The surface that this nanobody covers on its target, a DUF3617 family protein from Alphaproteobacteria, consists mostly of β-strands with a few adjoining loop residues. It presents aromatic side chains, a glycine-rich stretch and a group of charged residues. All structures and effects on binding described here are computed rather than measured, and they may be mistaken.

Target sequence: MFGQLRPGTWGIRERGEDRARRVCLRSERDLVQLRHRGQSCRRIVIEDNASAATIQYSCGGSGYGRTSIRRESPDLVQLRTDGFDGGAPFSFEAEGRRVGDCR

Starting nanobody: QVQLVESVGGLVQPGDSLRLSCAASGPLDNISSIAWFRQVPGKEREFVSHINMYGLTAYADSVEGRFTISRDSAKRTVYLQMNTLAPEDTAAYYCAAYAYVYDGGKRRVSVDSWGQGTLVTVSS

Predicted starting complex, target first:
């Protein structure tokens, strides 16, 4: 699935939010670890095919997540993530859309 | 509403082990996760451990390596195995259930219910 996504800067908008956060898509963790950004976490692939992936990750005391991603096009994904951020559980959906090149 | 019942706690010596259980009843279909918290009188309730419906776990730094959370789905019970107990682990221990909340097609998580708490005392 991730090899089917165009590299570049992606806007990630959580459902219910009016602004998207921009990230440079360097690796799958940039879409998978939305509540654990920049952390090196252990990951387990539950499912990964051409159109969908489900990844679990664990960041020790900082928590964990399970992210499901559906590819609608090389520039567009829909994702759902559930987990724990070290203080509280989280569960939300987001849209990822490529918006340009990374610097 | 999910109902949560903690096992009886106890008075133990430093270095001892104790296992707590949190038995859940009622509608569990919408429960995302179960957590343990603890509270010393006069202080804020603090996070101890968390387990979700997929079996993923997290621990507070103060208990990692000593405490283990686990789940028995058939018995609808979550356990907290507490090893190498120290006086600073003395507290009232609470389990909490978190539920998915769906609002206008959005999915969130919030506390559904708390247990009544159980006292664990580690002598000093």
């Amino acid at each position: 699935m991730f090899g089917q996504l165009r590299p570049g800067t992606w806007g990630i908008r959580e459902r219910g939010e009016d602004r998207a956060r921009r990230v440079c898509l360097r690796s799958e963790r940039d879409l998978v670890q939305l509540r654990h950004r920049g952390q090196s976490c252990r990951r387990i692939v539950i499912e990964d095919n051409a159109s969908a992936a489900t990844i679990q990750y664990s960041c020790g005391g900082s928590g964990y997540g399970r992210t499901s991603i559906r590819r609608e096009s090389p520039d567009l994904v829909q994702l759902r993530t559930d987990g724990f951020d070290g203080g509280a559980p989280f569960s939300f959906e987001a849209e990822g859309r490529r918006v340009g090149d990374c610097r | 509403q999910v109902q949560l019942v903690e096992s009886v706690g106890g008075l133990v010596q430093p270095g001892d082990s104790l296992r707590l259980s949190c038995a859940a009843s009622g509608p569990l279909d919408n429960i995302s996760s179960i957590a343990w918290f603890r509270q010393v009188p006069g202080k804020e309730r603090e996070f101890v451990s968390h387990i979700n419906m997929y079996g993923l776990t997290a621990y507070a730094d103060s208990v990692e390596g000593r405490f283990t959370i686990s789940r028995d789905s058939a018995k609808r019970t979550v356990y907290l195995q507490m090893n190498t107990l120290a006086p600073e682990d003395t507290a009232a221990y609470y389990c909490a259930a978190y539920a998915y909340v769906y609002d206008g097609g959005k999915r969130r998580v919030s506390v559904d219910s708390w247990g009544q708490g159980t006292l664990v005392t580690v002598s000093s």

Residues are numbered sequentially along each chain, without an antibody numbering scheme, and belong to the binder unless marked as the target's. Each candidate is made from and compared with the incumbent, the best design so far.

The first candidate, V109D in CDR3, ranks worse than the starting design. V109 rests against target P89 and S91, whereas the aspartate variant cannot be placed on the target with confidence. A plausible cause is the cost of stripping water from a carboxylate beside a nonpolar proline ring. Valine is retained.

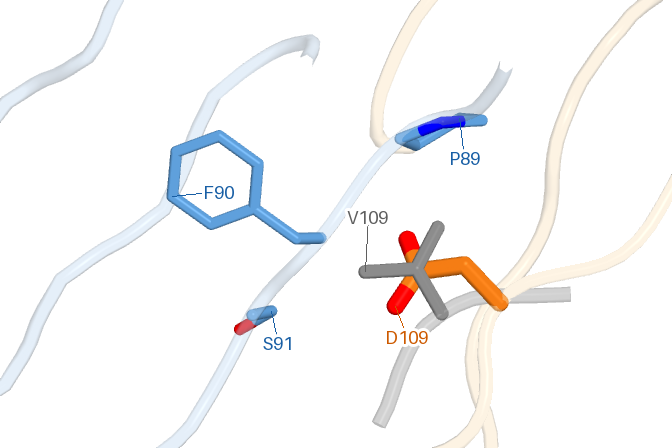
V109D is shown with target P89, F90 and S91, with the old side chain in gray, the new one in orange and target residues in blue. Dashes in these pictures mark polar contacts in a single prediction; a bond that most other predictions lack is treated as absent in the text.

With Y54F in CDR2, predicted binding is about the same. Both rings lie against target R66, which suggests that the tyrosine hydroxyl adds little to this contact. The incumbent keeps Y54.

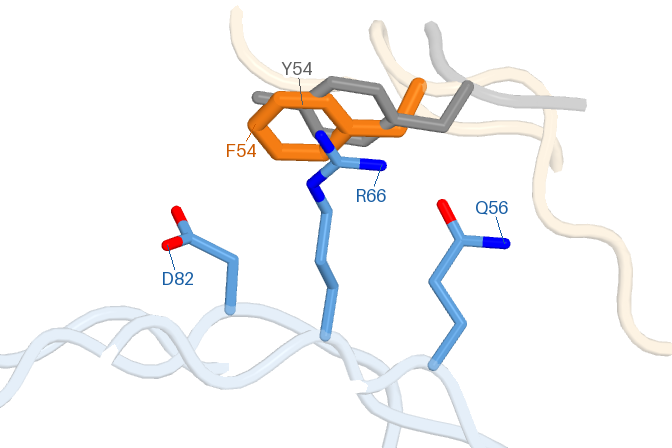
Y54F is shown with target Q56, R66 and D82.

The candidate H50T/L56M/Y98F, spanning CDR2 and CDR3, ranks better and becomes the incumbent. T50 replaces the histidine's hydrogen bond to target Y64 with packing and still touches target F84. M56, like the leucine, lies against target Q56 and Y64, while F98 keeps target P89 and also reaches target F84. Elsewhere, framework residue F47 gains target G87 and A58 loses target F84. A better fit around the target's aromatic rings may explain the gain, but no single edit can be credited.

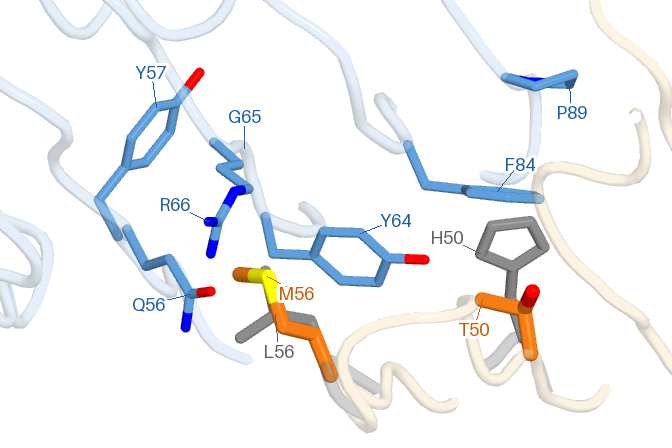
H50T/L56M is shown with target residues including Q56, Y64 and F84.

S32Y in CDR1 is predicted to destabilize the complex. The serine has no persistent contact, whereas the tyrosine packs against target D82 and G83, hydrogen bonding to the former and to the backbone of the latter. Meanwhile, Y100 loses its contact with target S91. The added ring may disturb CDR3 at a cost that its own bonds do not repay, and S32 stays.

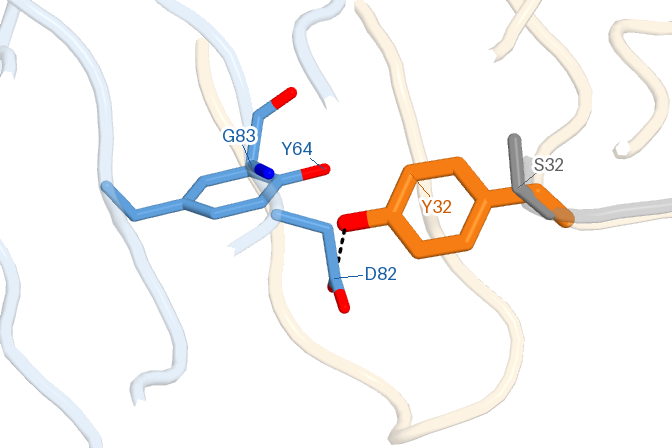
S32Y is shown with target Y64, D82 and G83.

Y102F in CDR3 leaves predicted affinity essentially unchanged. Neither ring engages the target consistently in this background, so removing the hydroxyl appears to cost little. The edit is not carried forward.

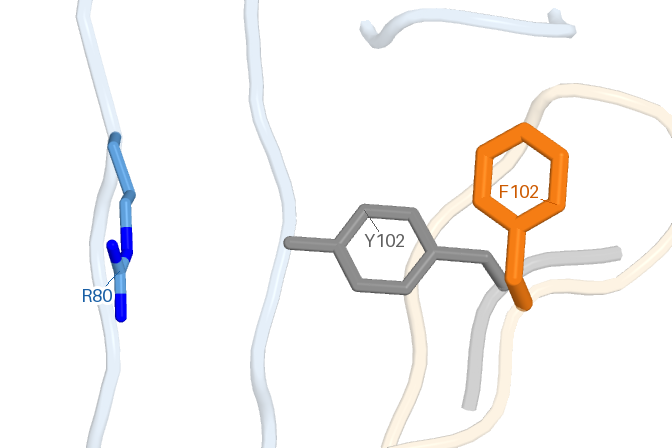
Y102F is shown with target R80.

Predicted binding is weaker with Y59R in CDR2. Tyrosine and arginine both only graze target G61, although T50 loses its packing against target Y64. The contacts at position 59 do not explain the result, which may be indirect. Y59 remains.

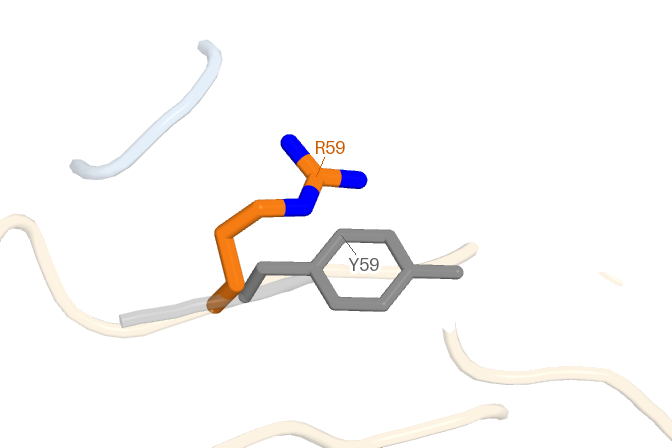
Y59R is shown with no target residue near enough to draw.

Y54L in CDR2 ranks far worse and is discarded. The tyrosine lies against target R66, but with leucine no reliable binding arrangement emerges. Since phenylalanine is tolerated here, the position appears to need an aromatic ring, whose flat face can pair with arginine in a way that a branched aliphatic group cannot.

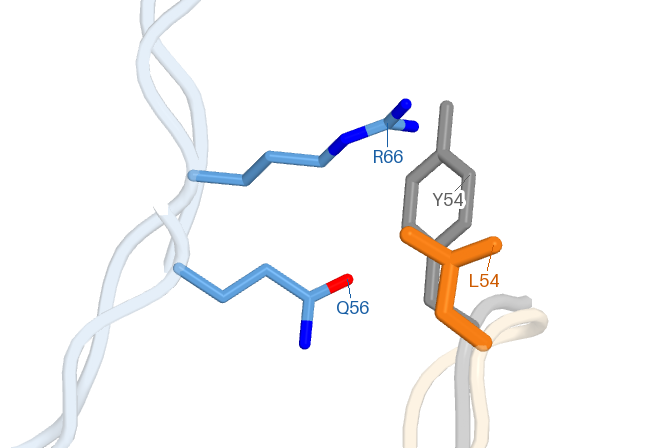
Y54L is shown with target Q56 and R66.

The CDR3 candidate Y102H ranks level with the incumbent. Histidine, like tyrosine, finds no lasting partner, and a new contact between R107 and target E93 brings no evident benefit. Position 102 seems tolerant of different rings, and the tyrosine is kept.

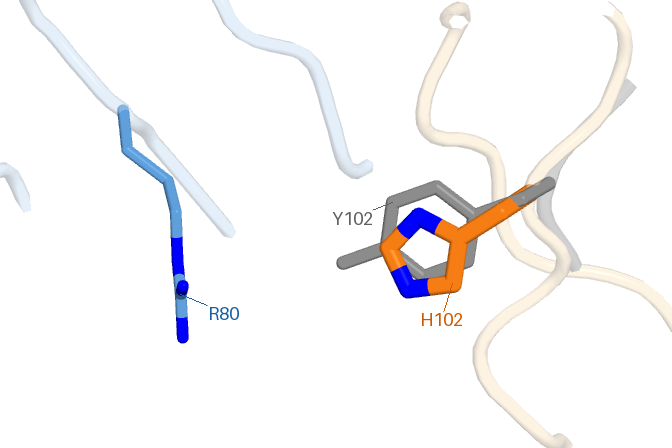
Y102H is shown with target R80.

Predicted affinity decreases with F98W in CDR3. Phenylalanine touches target F84 and P89, whereas tryptophan keeps only the proline, and R107 no longer packs against target R80. The larger indole probably fits this space poorly and may shift the loop, so F98 stays.

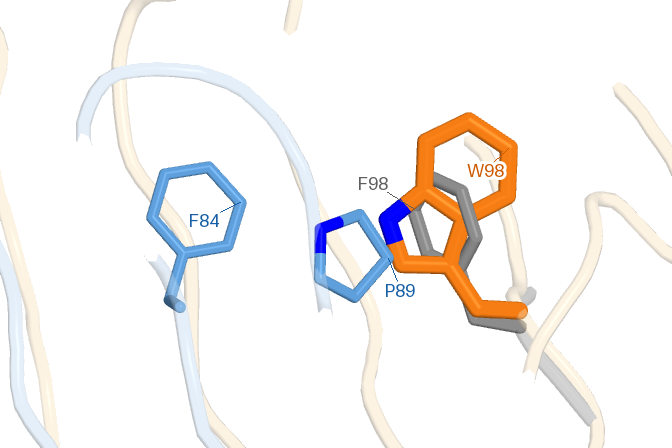
F98W is shown with target F84 and P89.

N52D in CDR2 is predicted to stabilize the complex and is carried forward. The asparagine simply packs against target Y64, while the aspartate also hydrogen bonds to it. A carboxylate is a strong acceptor for a tyrosine hydroxyl and is close to the amide in size, which may account for the gain. In addition, R107 picks up target E93 and T50 loses target Y64.

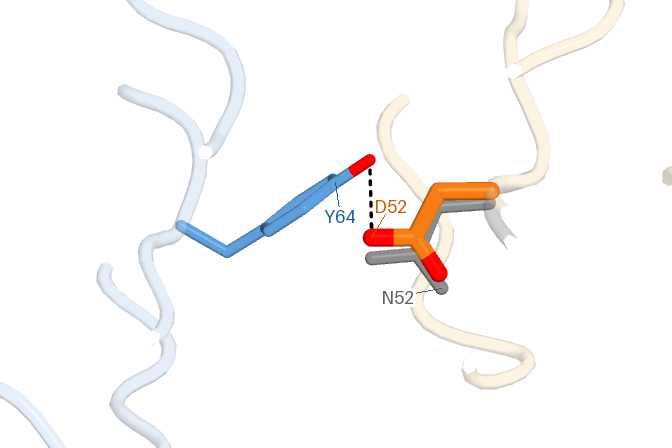
N52D is shown with target Y64.

T50H, which restores the starting residue in CDR2, ranks worse. Threonine touches only target F84, while histidine also packs against and hydrogen bonds to target Y64. Further contacts form between A58 and target F84, Y100 and target D82, and Y102 and target E93. However, D52 loses its hydrogen bond to target Y64, and F47 loses target G87. Histidine may compete with D52 for the same hydroxyl, so the preference for threonine could depend on that neighbor. T50 is retained.

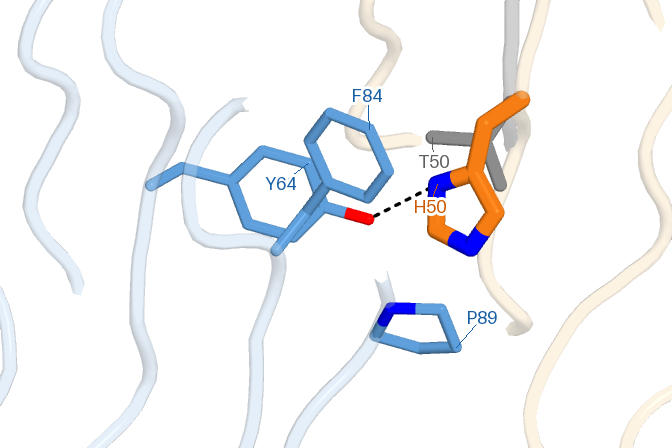
T50H is shown with target Y64, F84 and P89.

With D52V in CDR2, predicted binding is much weaker. The aspartate hydrogen bonds to target Y64, which a valine side chain cannot do, and the variant has no dependable placement. Taken with the asparagine result, this suggests a need for a small polar group, preferably a carboxylate. D52 stays.

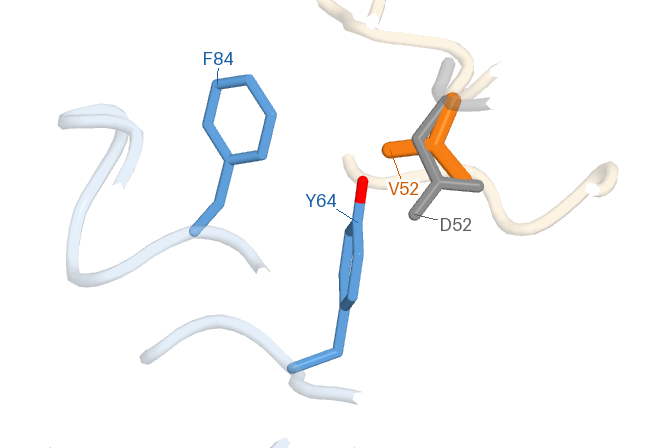
D52V is shown with target Y64 and F84.

Predicted affinity increases with A58Y in CDR2, and this candidate becomes the incumbent. Alanine reaches only target Y64. Tyrosine extends along target G61, S62, G63 and Y64, touches target F84 and hydrogen bonds to the backbone of target G61. Packing is also gained between F98 and target F84 and between V109 and target F90. The target's glycines leave its backbone exposed, which likely suits a flat ring with a polar tip.

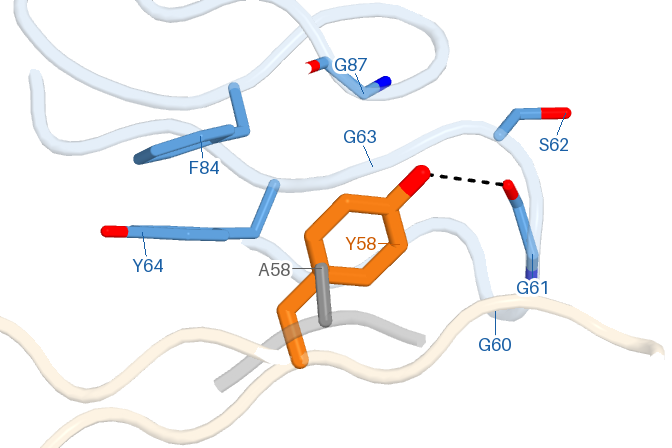
A58Y is shown with target G60 through Y64, F84 and G87.

R107A in CDR3 is predicted to destabilize the complex severely. The arginine forms a salt bridge with target D82, hydrogen bonds to target S91 and lies along target R80, S91, F92 and E93. Alanine makes only glancing contact, and a hydrogen bond that Y102 makes to target R80 in the incumbent also disappears. The arginine's reach and polar bonds appear to outweigh any repulsion from the nearby target R80, and it is kept.

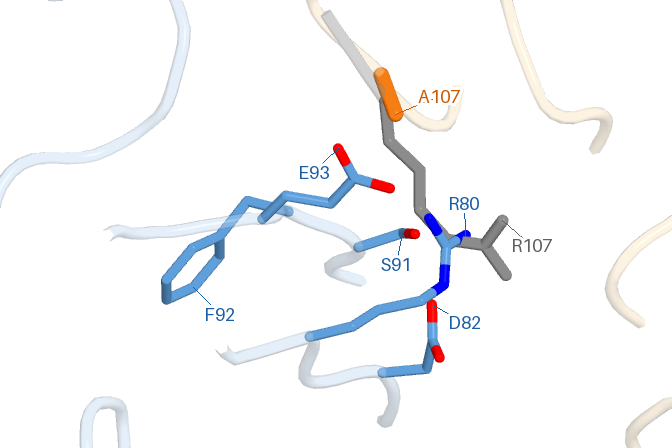
R107A is shown with target R80, D82, S91, F92 and E93.

Predicted affinity decreases sharply with Y58G in CDR2. Glycine gives up the ring's packing and the hydrogen bond to target G61, and scarcely reaches target Y64. F98 also loses target F84, and Y102 its bond to target R80. This supports the inferred value of covering the glycine-rich stretch, though added backbone flexibility may contribute to the loss. Y58 remains.

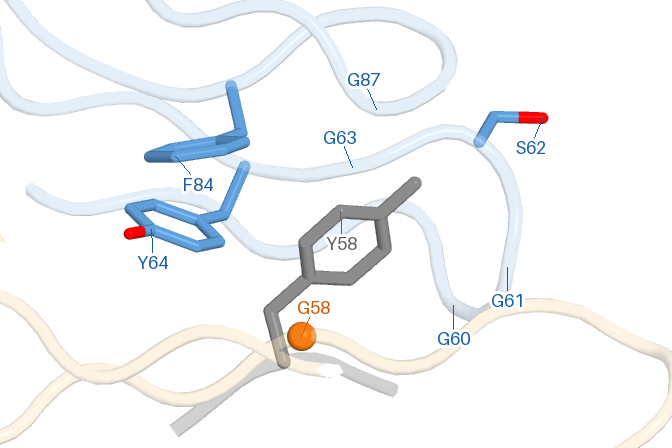
Y58G is shown with target G60 through Y64, F84 and G87.

The candidate S33G/Y100M/V109P, spanning CDR1 and CDR3, ranks far worse and is dropped. In the incumbent, S33 brushes target F84, Y100 rests on target D82 and S91, and V109 meets target P89, F90 and S91. The variant's position on the target is uncertain. Glycine and proline could alter the backbone, and methionine removes a ring, but their effects cannot be separated.

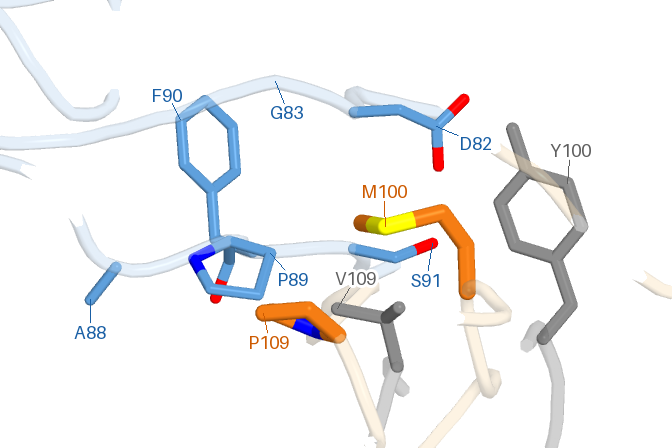
Y100M/V109P, overlaid on the incumbent's pose, is shown with target residues including D82, P89, F90 and S91.

The best design overall carries H50T/N52D/L56M/A58Y/Y98F. It ranks far better than the starting nanobody, and its interface is predicted with confidence.

Final nanobody: QVQLVESVGGLVQPGDSLRLSCAASGPLDNISSIAWFRQVPGKEREFVSTIDMYGMTYYADSVEGRFTISRDSAKRTVYLQMNTLAPEDTAAYYCAAFAYVYDGGKRRVSVDSWGQGTLVTVSS

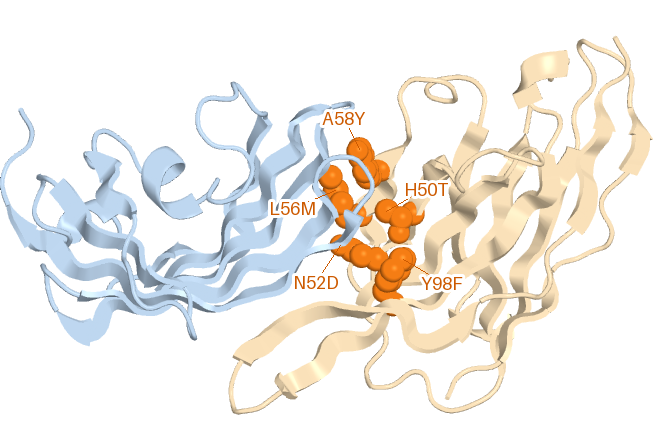
The whole final complex is shown with the target in pale blue, the binder in pale orange and side chains that differ from the start as orange spheres.

The predictions favor a binder that surrounds target Y64 and F84 while anchoring CDR3 near target D82 and S91. In CDR2, this means aspartate at 52 to hydrogen bond with target Y64, tyrosine or phenylalanine at 54 against target R66, and tyrosine at 58 over the glycine-rich stretch. Threonine is preferred to histidine at 50 alongside D52. In CDR3, arginine at 107 supplies the salt bridge and valine at 109 packs against target P89. F47, M56, F98 and Y100 complete the packing, though their individual benefits are not isolated, and position 102 tolerates other rings in the background tested.

The predictions disfavor leucine at 54, valine at 52, aspartate at 109, arginine at 59 and truncation at 58 or 107. They also count against the added bulk of tyrosine at 32 or tryptophan at 98, and suggest that new contacts are worth little when they displace well-placed existing ones.